# Mutating a nanobody against a DUF2188 domain-containing protein

Target, a DUF2188 domain-containing protein: MEHEETYHGHRIIVTTLQQAEGDWTSQAELLDSGRRIPVAGGSDNRYQSEEEARQAALSMAAGAIDRARISRGKP

Starting nanobody (both chains numbered sequentially): QVQLVESGGGLVQAGGSLRLSCAASGRTLSTYVVGWFRQAPGKEREFVAAIFLINGKTYYADSVKGRFTISRDNAKNTVYLQMNSLKPEDTAVYYCAAQEPGRGTTRKPELYDYWGQGTQVTVSS

Modelled complex:
């Protein structure tokens, strides 16, 4: 399942996938000028619910955005 | 480096309430998870509740759902655990902990990077 969120003006795509065992994985991508840029890490993590997996990926993407904003001096 | 300090523990009668606080300092935690864990004597540390600081989404152990509420106050950089309808089985040292994004499930203590000192909660019958 794909979900789109916006964080500080950046578009984030979160993809969740249910595994054969019933648990969930997730991955985040940033949309930049029409390109999907994967957020590194976390794709092997397993979660009991789709929502937890989605929140984890969102938090990873938000963290990456925050680090880039701090490097450029943006709030 | 992140420092976490718990407060609010104490002795309370069964059916009573307590609110625990976890004050965070050091670096910005806006994308971290803060969780509460507890440990009774002779038992392993067990998951109680977690909150995603990015948006306030919460998760609870089945044993506390409906009785405990985790919340945050961003202005004070503090996370709370409101504990209602307390039972003797809730007696434990309660720890707050913080997890960087990407560590994995919020339910495993080994996936948390920073820990407070713990605060004792004792529920008398």
């Amino acid at each position: 399942m794909e979900h789109e969120e916006t964080y500080h003006g950046h578009r984030i795509i979160v993809t969740t996938l249910q595994q054969a065992e019933g648990d969930w994985t997730s991955q985040a991508e940033l949309l930049d000028s029409g390109r999907r840029i994967p957020v590194a890490g976390g794709s092997d993590n397993r979660y009991q619910s789709e929502e937890e997996a989605r929140q984890a990926a969102l938090s990873m993407a938000a963290g990456a955005i925050d680090r880039a904003r701090i490097s450029r001096g943006k709030p | 480096q992140v420092q976490l300090v718990e407060s609010g523990g104490g002795l309370v009668q069964a059916g009573g309430s307590l609110r625990l606080s976890c004050a965070a300092s050091g670096r910005t935690l806006s994308t971290y998870v803060v969780g509460w864990f507890r440990q009774a004597p002779g038992k392993e540390r067990e998951f109680v509740a977690a909150i995603f600081l990015i948006n306030g989404k919460t998760y609870y152990a089945d044993s506390v759902k409906g009785r405990f509420t985790i919340s945050r106050d961003n202005a004070k950089n503090t996370v709370y655990l409101q504990m209602n309808s307390l039972k003797p089985e809730d007696t434990a040292v309660y720890y707050c902990a913080a997890q960087e994004p990407g560590r994995g499930t919020t339910r495993k203590p080994e996936l948390y990077d920073y820990w407070g000192q713990g605060t004792q909660v004792t529920v008398s019958s």

Nothing here was measured; every structure and outcome is a computed prediction.

## Trial 1: F52G/I54P

All told, the F52G/I54P variant was predicted to bind far more weakly than the starting design. In the binder's CDR2, Phe52 had rested on target Glu52, Gln55 and Ala56, and Ile54 on target Tyr7 and Ala62. No reliable complex emerged, perhaps because glycine removed the ring while proline constrained the loop.

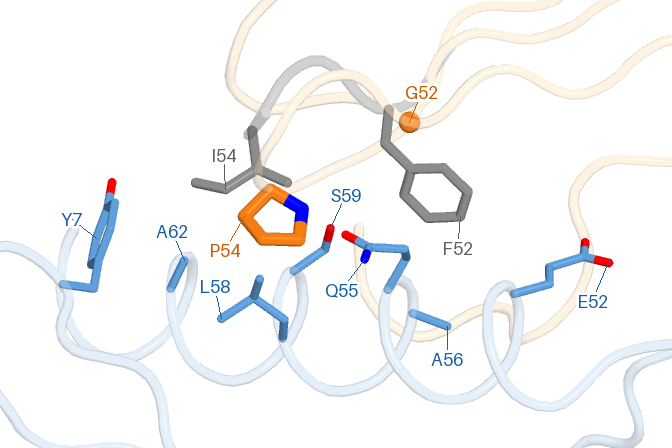
F52G/I54P near target Tyr7, Gln55 and Ala62, with old side chains gray, new ones orange and target residues blue. Each close-up shows one of several predicted models, with close polar atoms joined by dashes; the text goes by what most predictions agree on, which may be fewer bonds.

## Trial 2: T31Y/K57H/R107V

T31Y/K57H/R107V was predicted to benefit binding, and the variant became the running best. In CDR1, Tyr31 covered target Ala62 and Gly63 as threonine had. CDR2 His57 kept lysine's packing on target Gln55 but lost its salt bridge to Glu51, while CDR3 Val107 touched target Gln48 without arginine's hydrogen bond. Binder Thr106 gained packing against target Glu52. Better packing may have outweighed the lost polar bonds, though no mutation was tested alone.

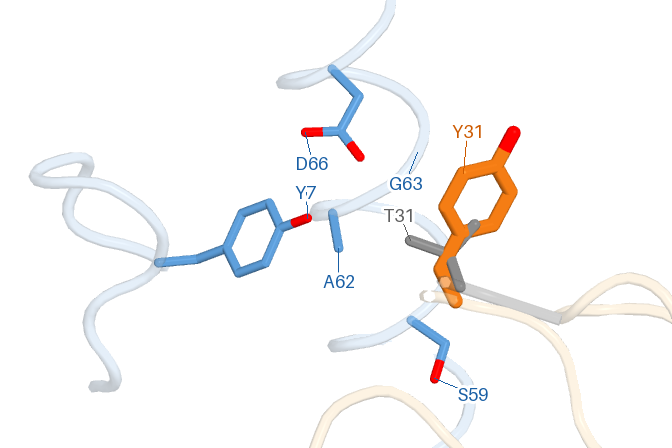
T31Y beside target Ala62, Gly63 and Asp66.

## Trial 3: F52M/Y59M/V107T

In the F52M/Y59M/V107T variant, modelled binding was far weaker than in the running best, with no dependable placement. Binder Phe52 and Tyr59 had both leaned on target Glu52, and Val107 on target Gln48. Flexible methionines may have been poor substitutes for flat rings against the helix.

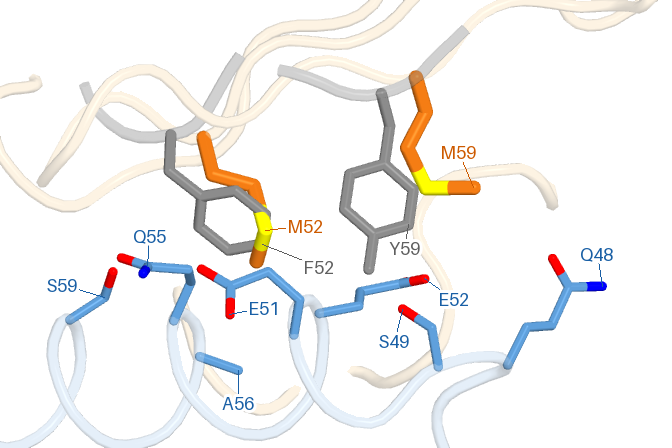
F52M/Y59M near target Glu51, Glu52 and Gln55.

## Trial 4: S30A/N55L

Overall, the S30A/N55L variant was predicted to bind much more weakly. Binder Ser30 had only grazed target Asp66, whereas binder Asn55 had hydrogen-bonded to target Gln55. Leucine cannot make that bond, a possible reason why docking became uncertain.

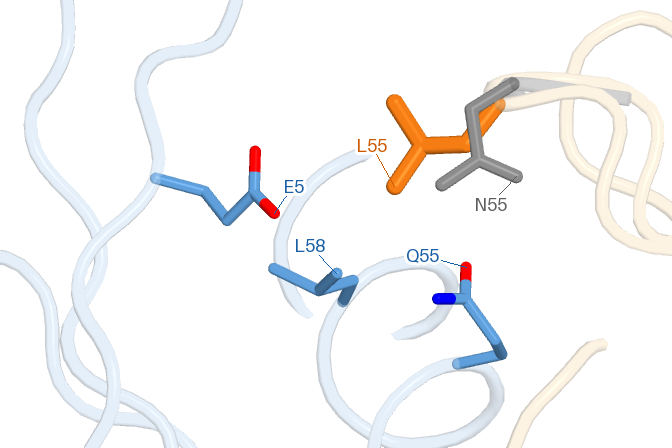
N55L beside target Glu5, Gln55 and Leu58.

## Trial 5: F52N/H57K/Y59R

Relative to the running best, F52N/H57K/Y59R was computed to be highly detrimental. It replaced the CDR2 rings lying against target Glu52, Gln55 and Ala56, and no clear binding mode remained. Positive charge near the target's glutamates apparently could not replace that packing.

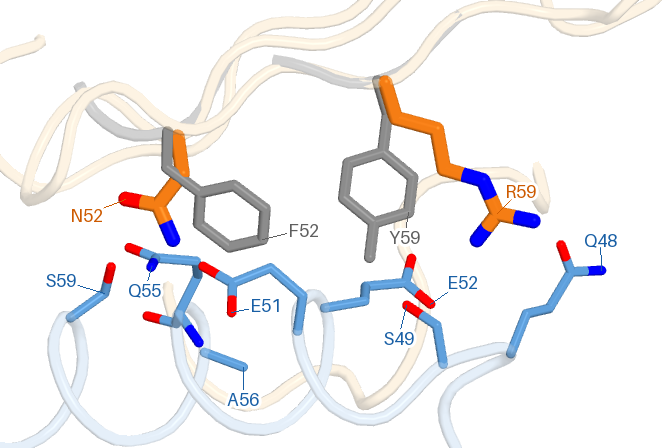
F52N/Y59R near target Glu51, Glu52 and Ala56.

## Trial 6: I54V/P101Q

In the I54V/P101Q variant, predicted binding was stronger, and both mutations joined the running best. CDR3 Gln101 kept proline's packing on target Ser59 and Met60 and added a hydrogen bond to the Ser59 backbone, which proline cannot donate. The smaller binder Val54 traded target Tyr7 for Ser59 while keeping Ala62. Either change could have driven the gain.

Elsewhere, binder Phe52 reached target Ser59, and framework Lys65 formed a salt bridge with target Glu51. Binder Tyr31 left target Ala62, and binder Asn55 and Thr105 lost hydrogen bonds to target Gln55 and Arg46, respectively.

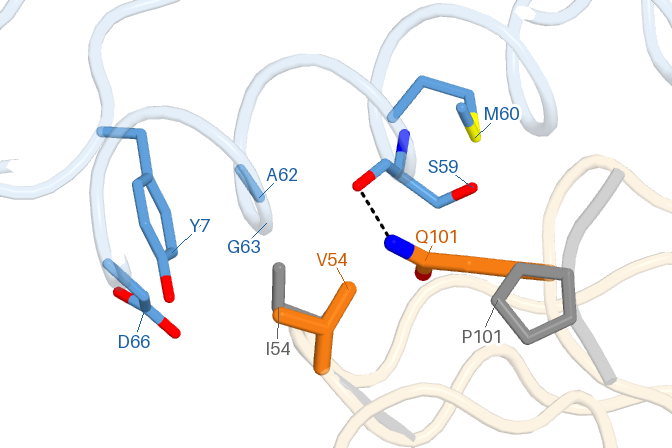
I54V/P101Q near target Ser59, Met60 and Ala62.

## Trial 7: V54L/R103Y/G104Q

All told, the V54L/R103Y/G104Q variant was expected to bind far more weakly, and its position was unresolved. Binder Val54 had fitted against target Ser59 and Ala62, while CDR3 Arg103 and Gly104 merely brushed target Asn45. Leucine may have crowded the helix, or losing glycine may have strained CDR3.

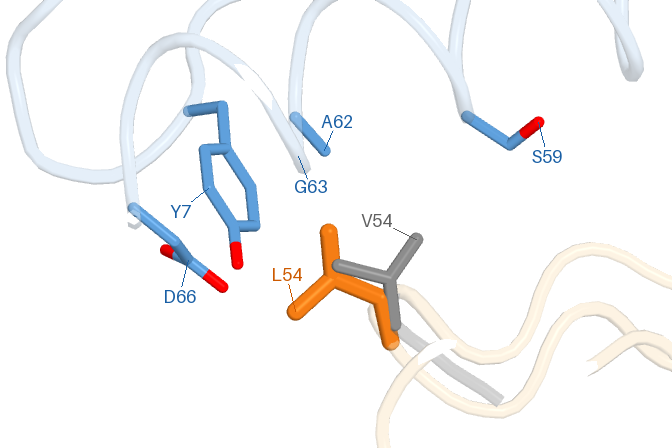
V54L beside target Tyr7, Ser59 and Ala62.

## Trial 8: V54I/V107R

V54I/V107R was predicted to harm binding severely, leaving no trustworthy complex. The binder's valines had contacted target Ser59, Ala62 and Gln48. Both mutations restored residues that the starting design had accommodated, so the contacts did not explain the result.

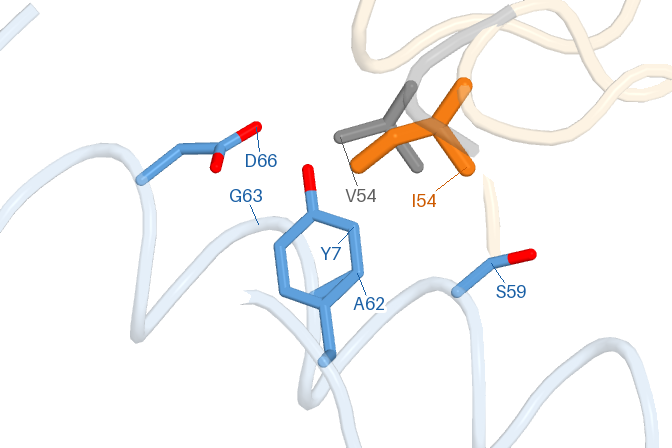
V54I near target Tyr7, Ser59 and Ala62.

## Trial 9: V54Y/Y59H

In the V54Y/Y59H variant, computed binding was much weaker and the docking unreliable. Binder Tyr59 had hydrogen-bonded to target Ser49 and lain across Glu51 and Glu52. Histidine may have fallen short of that bond, and binder Tyr54 may have been too bulky beside target Ser59 and Ala62.

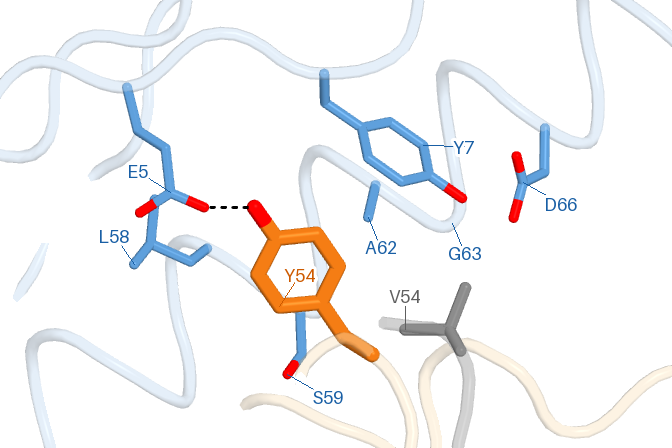
V54Y among target Tyr7, Leu58, Ser59 and Ala62.

## Trial 10: N55F/T105Y

On balance, the N55F/T105Y variant was predicted to bind far more weakly. The binder shifted, with Phe55 meeting target Glu5 and Leu58 where asparagine had met Tyr7 and Ala62. Binder Tyr105 gave up threonine's hydrogen bond to target Glu52, bonded to Asp23 and the Arg46 backbone, and lay along Arg46, Tyr47 and Gln48.

Binder Phe52, His57 and Tyr59 found new contacts at target Glu51 or Glu52, but the hydrogen bond to target Ser49 and the framework salt bridge disappeared. The new contacts seemingly did not repay the lost ones.

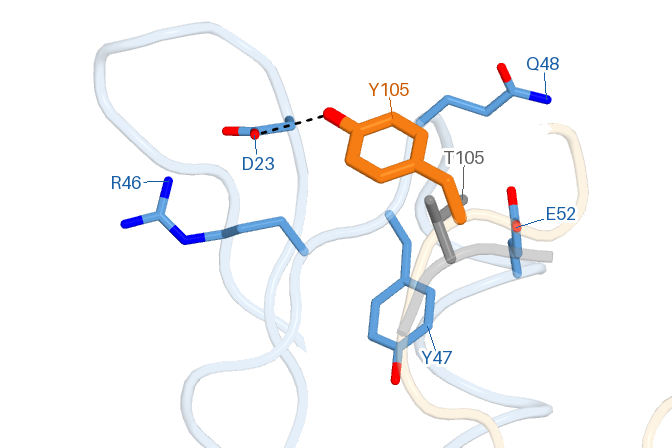
T105Y near target Asp23, Arg46 and Glu52.

## Trial 11: Y31N/T58P/V107I

Against the running best, Y31N/T58P/V107I was modelled as strongly detrimental, without a settled complex. Binder Tyr31 had spread over target Gly63, Asp66 and Arg67, a surface asparagine probably could not cover. Binder Thr58 had scarcely met the target, though proline could have distorted CDR2, and isoleucine added bulk beside target Gln48.

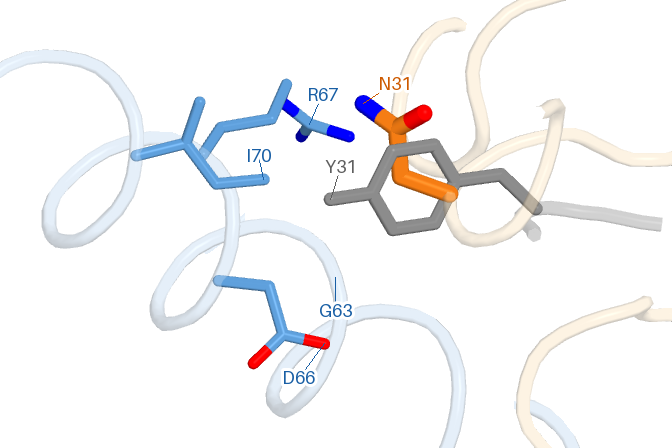
Y31N beside target Gly63, Asp66 and Arg67.

## Trial 12: Y31R/G102L

In the Y31R/G102L variant, predicted binding was far weaker and the geometry uncertain. Arginine replaced the binder's ring near target Arg67, risking repulsion. Binder Gly102 had made a backbone hydrogen bond to target Asn45, possibly in a conformation unsuited to leucine.

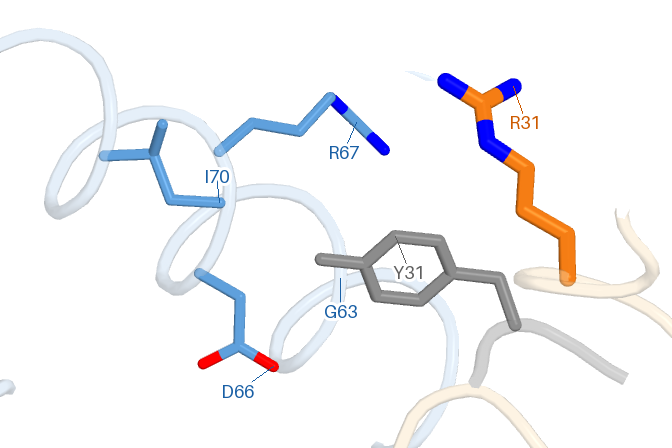
Y31R near target Asp66, Arg67 and Ile70.

## Trial 13: Q101L/T106L/V107L

Altogether, the Q101L/T106L/V107L variant was computed to bind much more weakly, with no convincing fit. Binder Gln101 had hydrogen-bonded to target Ser59, and binder Thr106 had held target Glu52 through both backbone and side chain. Leucine side chains cannot hydrogen-bond, which plausibly cost CDR3 these anchors.

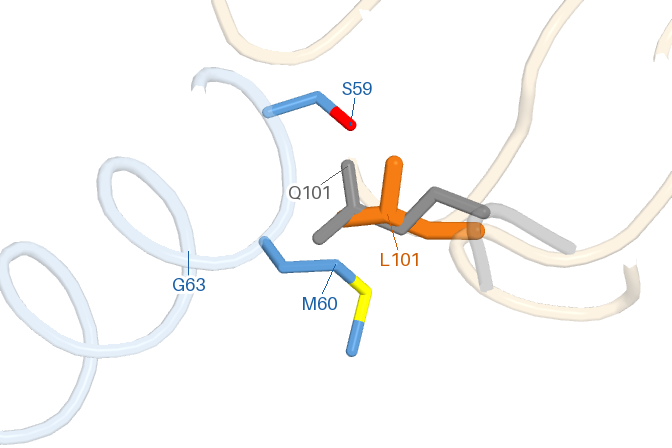
Q101L beside target Ser59, Met60 and Gly63.

## Trial 14: H57T/R103Q

H57T/R103Q was predicted to be very damaging, and the binder could not be reliably placed. Binder His57 had hydrogen-bonded to target Glu5 and Gln55, while Arg103 only skimmed target Asn45. Threonine was perhaps too short to bridge histidine's partners.

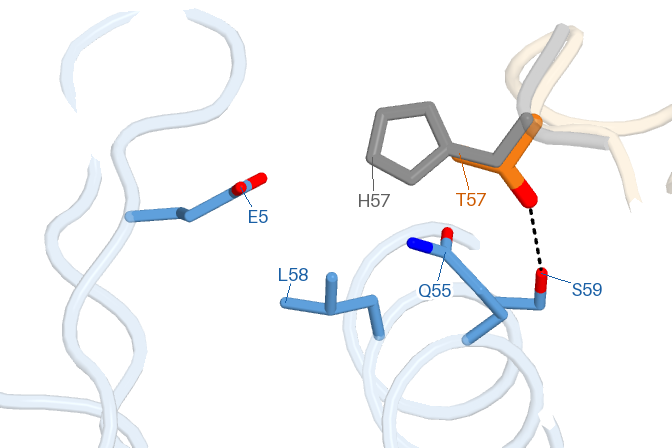
H57T near target Glu5 and Gln55.

## Trial 15: Y31E/H57L

In the Y31E/H57L variant, expected binding fell far below the running best, with no credible arrangement. Glutamate replaced the binder's ring with a negative charge near target Asp66, and leucine could not hydrogen-bond to target Glu5 or Gln55. Either might have been responsible.

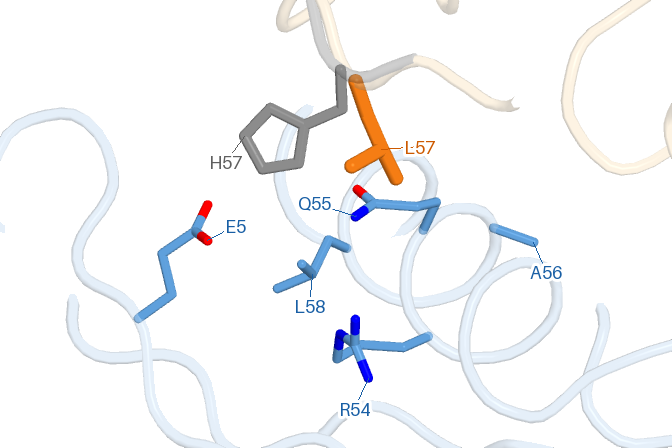
H57L beside target Glu5, Gln55 and Leu58.

## Trial 16: Q101R/G104H

All told, the Q101R/G104H variant was predicted to bind far more weakly, in an uncertain orientation. Arginine may have been too long for glutamine's place on target Ser59 and Met60. Histidine also added bulk where binder Gly104 had passed close to target Asn45 and Tyr47.

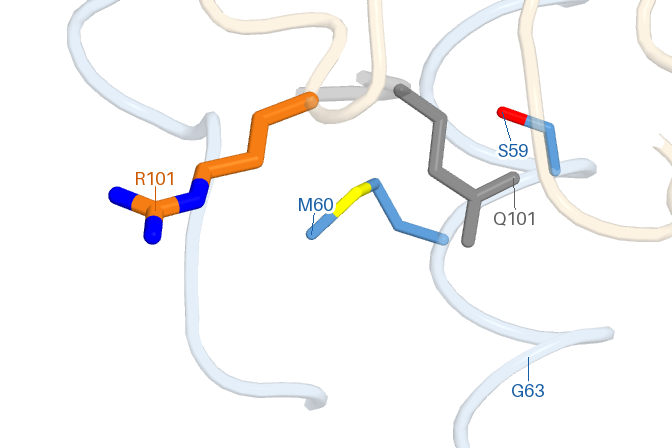
Q101R near target Ser59 and Met60.

## Trial 17: F52N/N55D/Y59L

F52N/N55D/Y59L was modelled as highly detrimental and yielded no well-defined complex. The binder lost the Phe52 ring on target Gln55, Ala56 and Ser59, and the Tyr59 hydrogen bond to target Ser49. Binder Asp55 also brought negative charge toward an acidic surface, probably unfavorably.

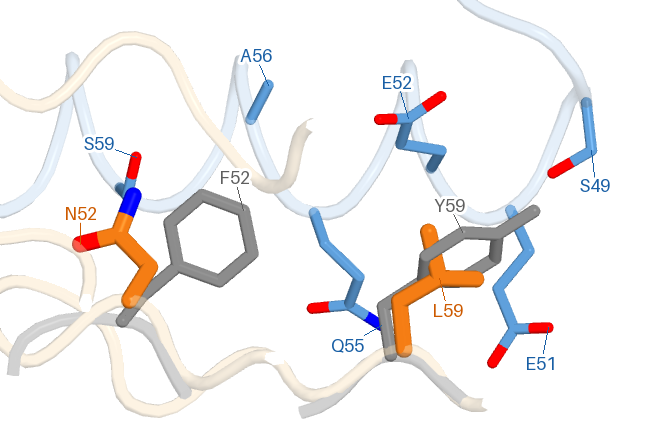
F52N/Y59L near target Ser49, Glu52 and Gln55.

## Trial 18: T58H/R103P

In the T58H/R103P variant, predicted binding was far weaker, with no secure placement. Binder Thr58 had only grazed target Glu51 and Gln55, as Arg103 had target Asn45, so contacts explained little. Proline may have bent CDR3 beside the binder's hydrogen-bonded Gly102.

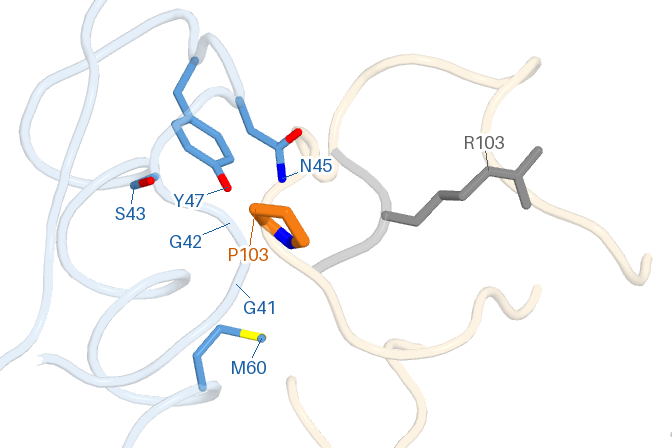
R103P near target Ser43, Asn45 and Tyr47.

## The final design and what the target wants

The best design came from trial 6 and carried T31Y/I54V/K57H/P101Q/R107V. It was predicted to bind far better than the start, with moderate confidence in the modelled interface.

Final sequence: QVQLVESGGGLVQAGGSLRLSCAASGRTLSYYVVGWFRQAPGKEREFVAAIFLVNGHTYYADSVKGRFTISRDNAKNTVYLQMNSLKPEDTAVYYCAAQEQGRGTTVKPELYDYWGQGTQVTVSS

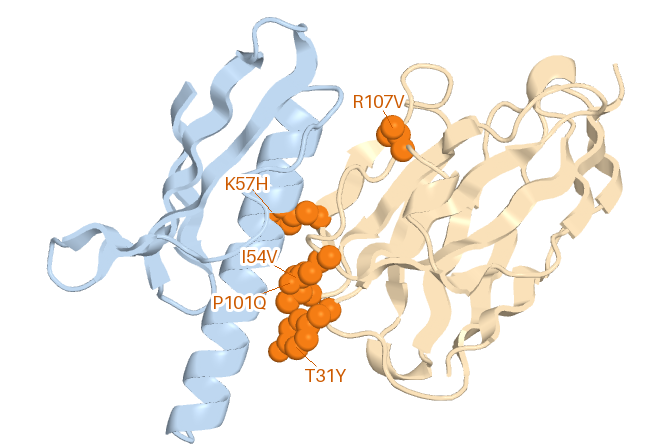
The final complex, with the target pale blue, the binder pale orange and side chains that differ from the start as orange spheres.

The predictions favor aromatic binder residues along the target's helix: Tyr31 over Gly63, Asp66 and Arg67; Phe52 over Gln55, Ala56 and Ser59; and Tyr59 over Glu51 and Glu52. They favor compact valines at binder positions 54 and 107, and Asn55 against target Tyr7. The preferred polar links run from binder His57 to target Glu5 and Gln55, Gln101 to the target's Ser59 backbone, Gly102 to target Asn45, Thr105 and Thr106 to target Glu52, and Lys65 to target Glu51.

They disfavor removing those rings, enlarging Val54, swapping hydrogen-bonding side chains for leucine, replacing the CDR3 glycines and adding prolines to the binding loops. Because mutations always came in groups, each single-position preference remains an inference.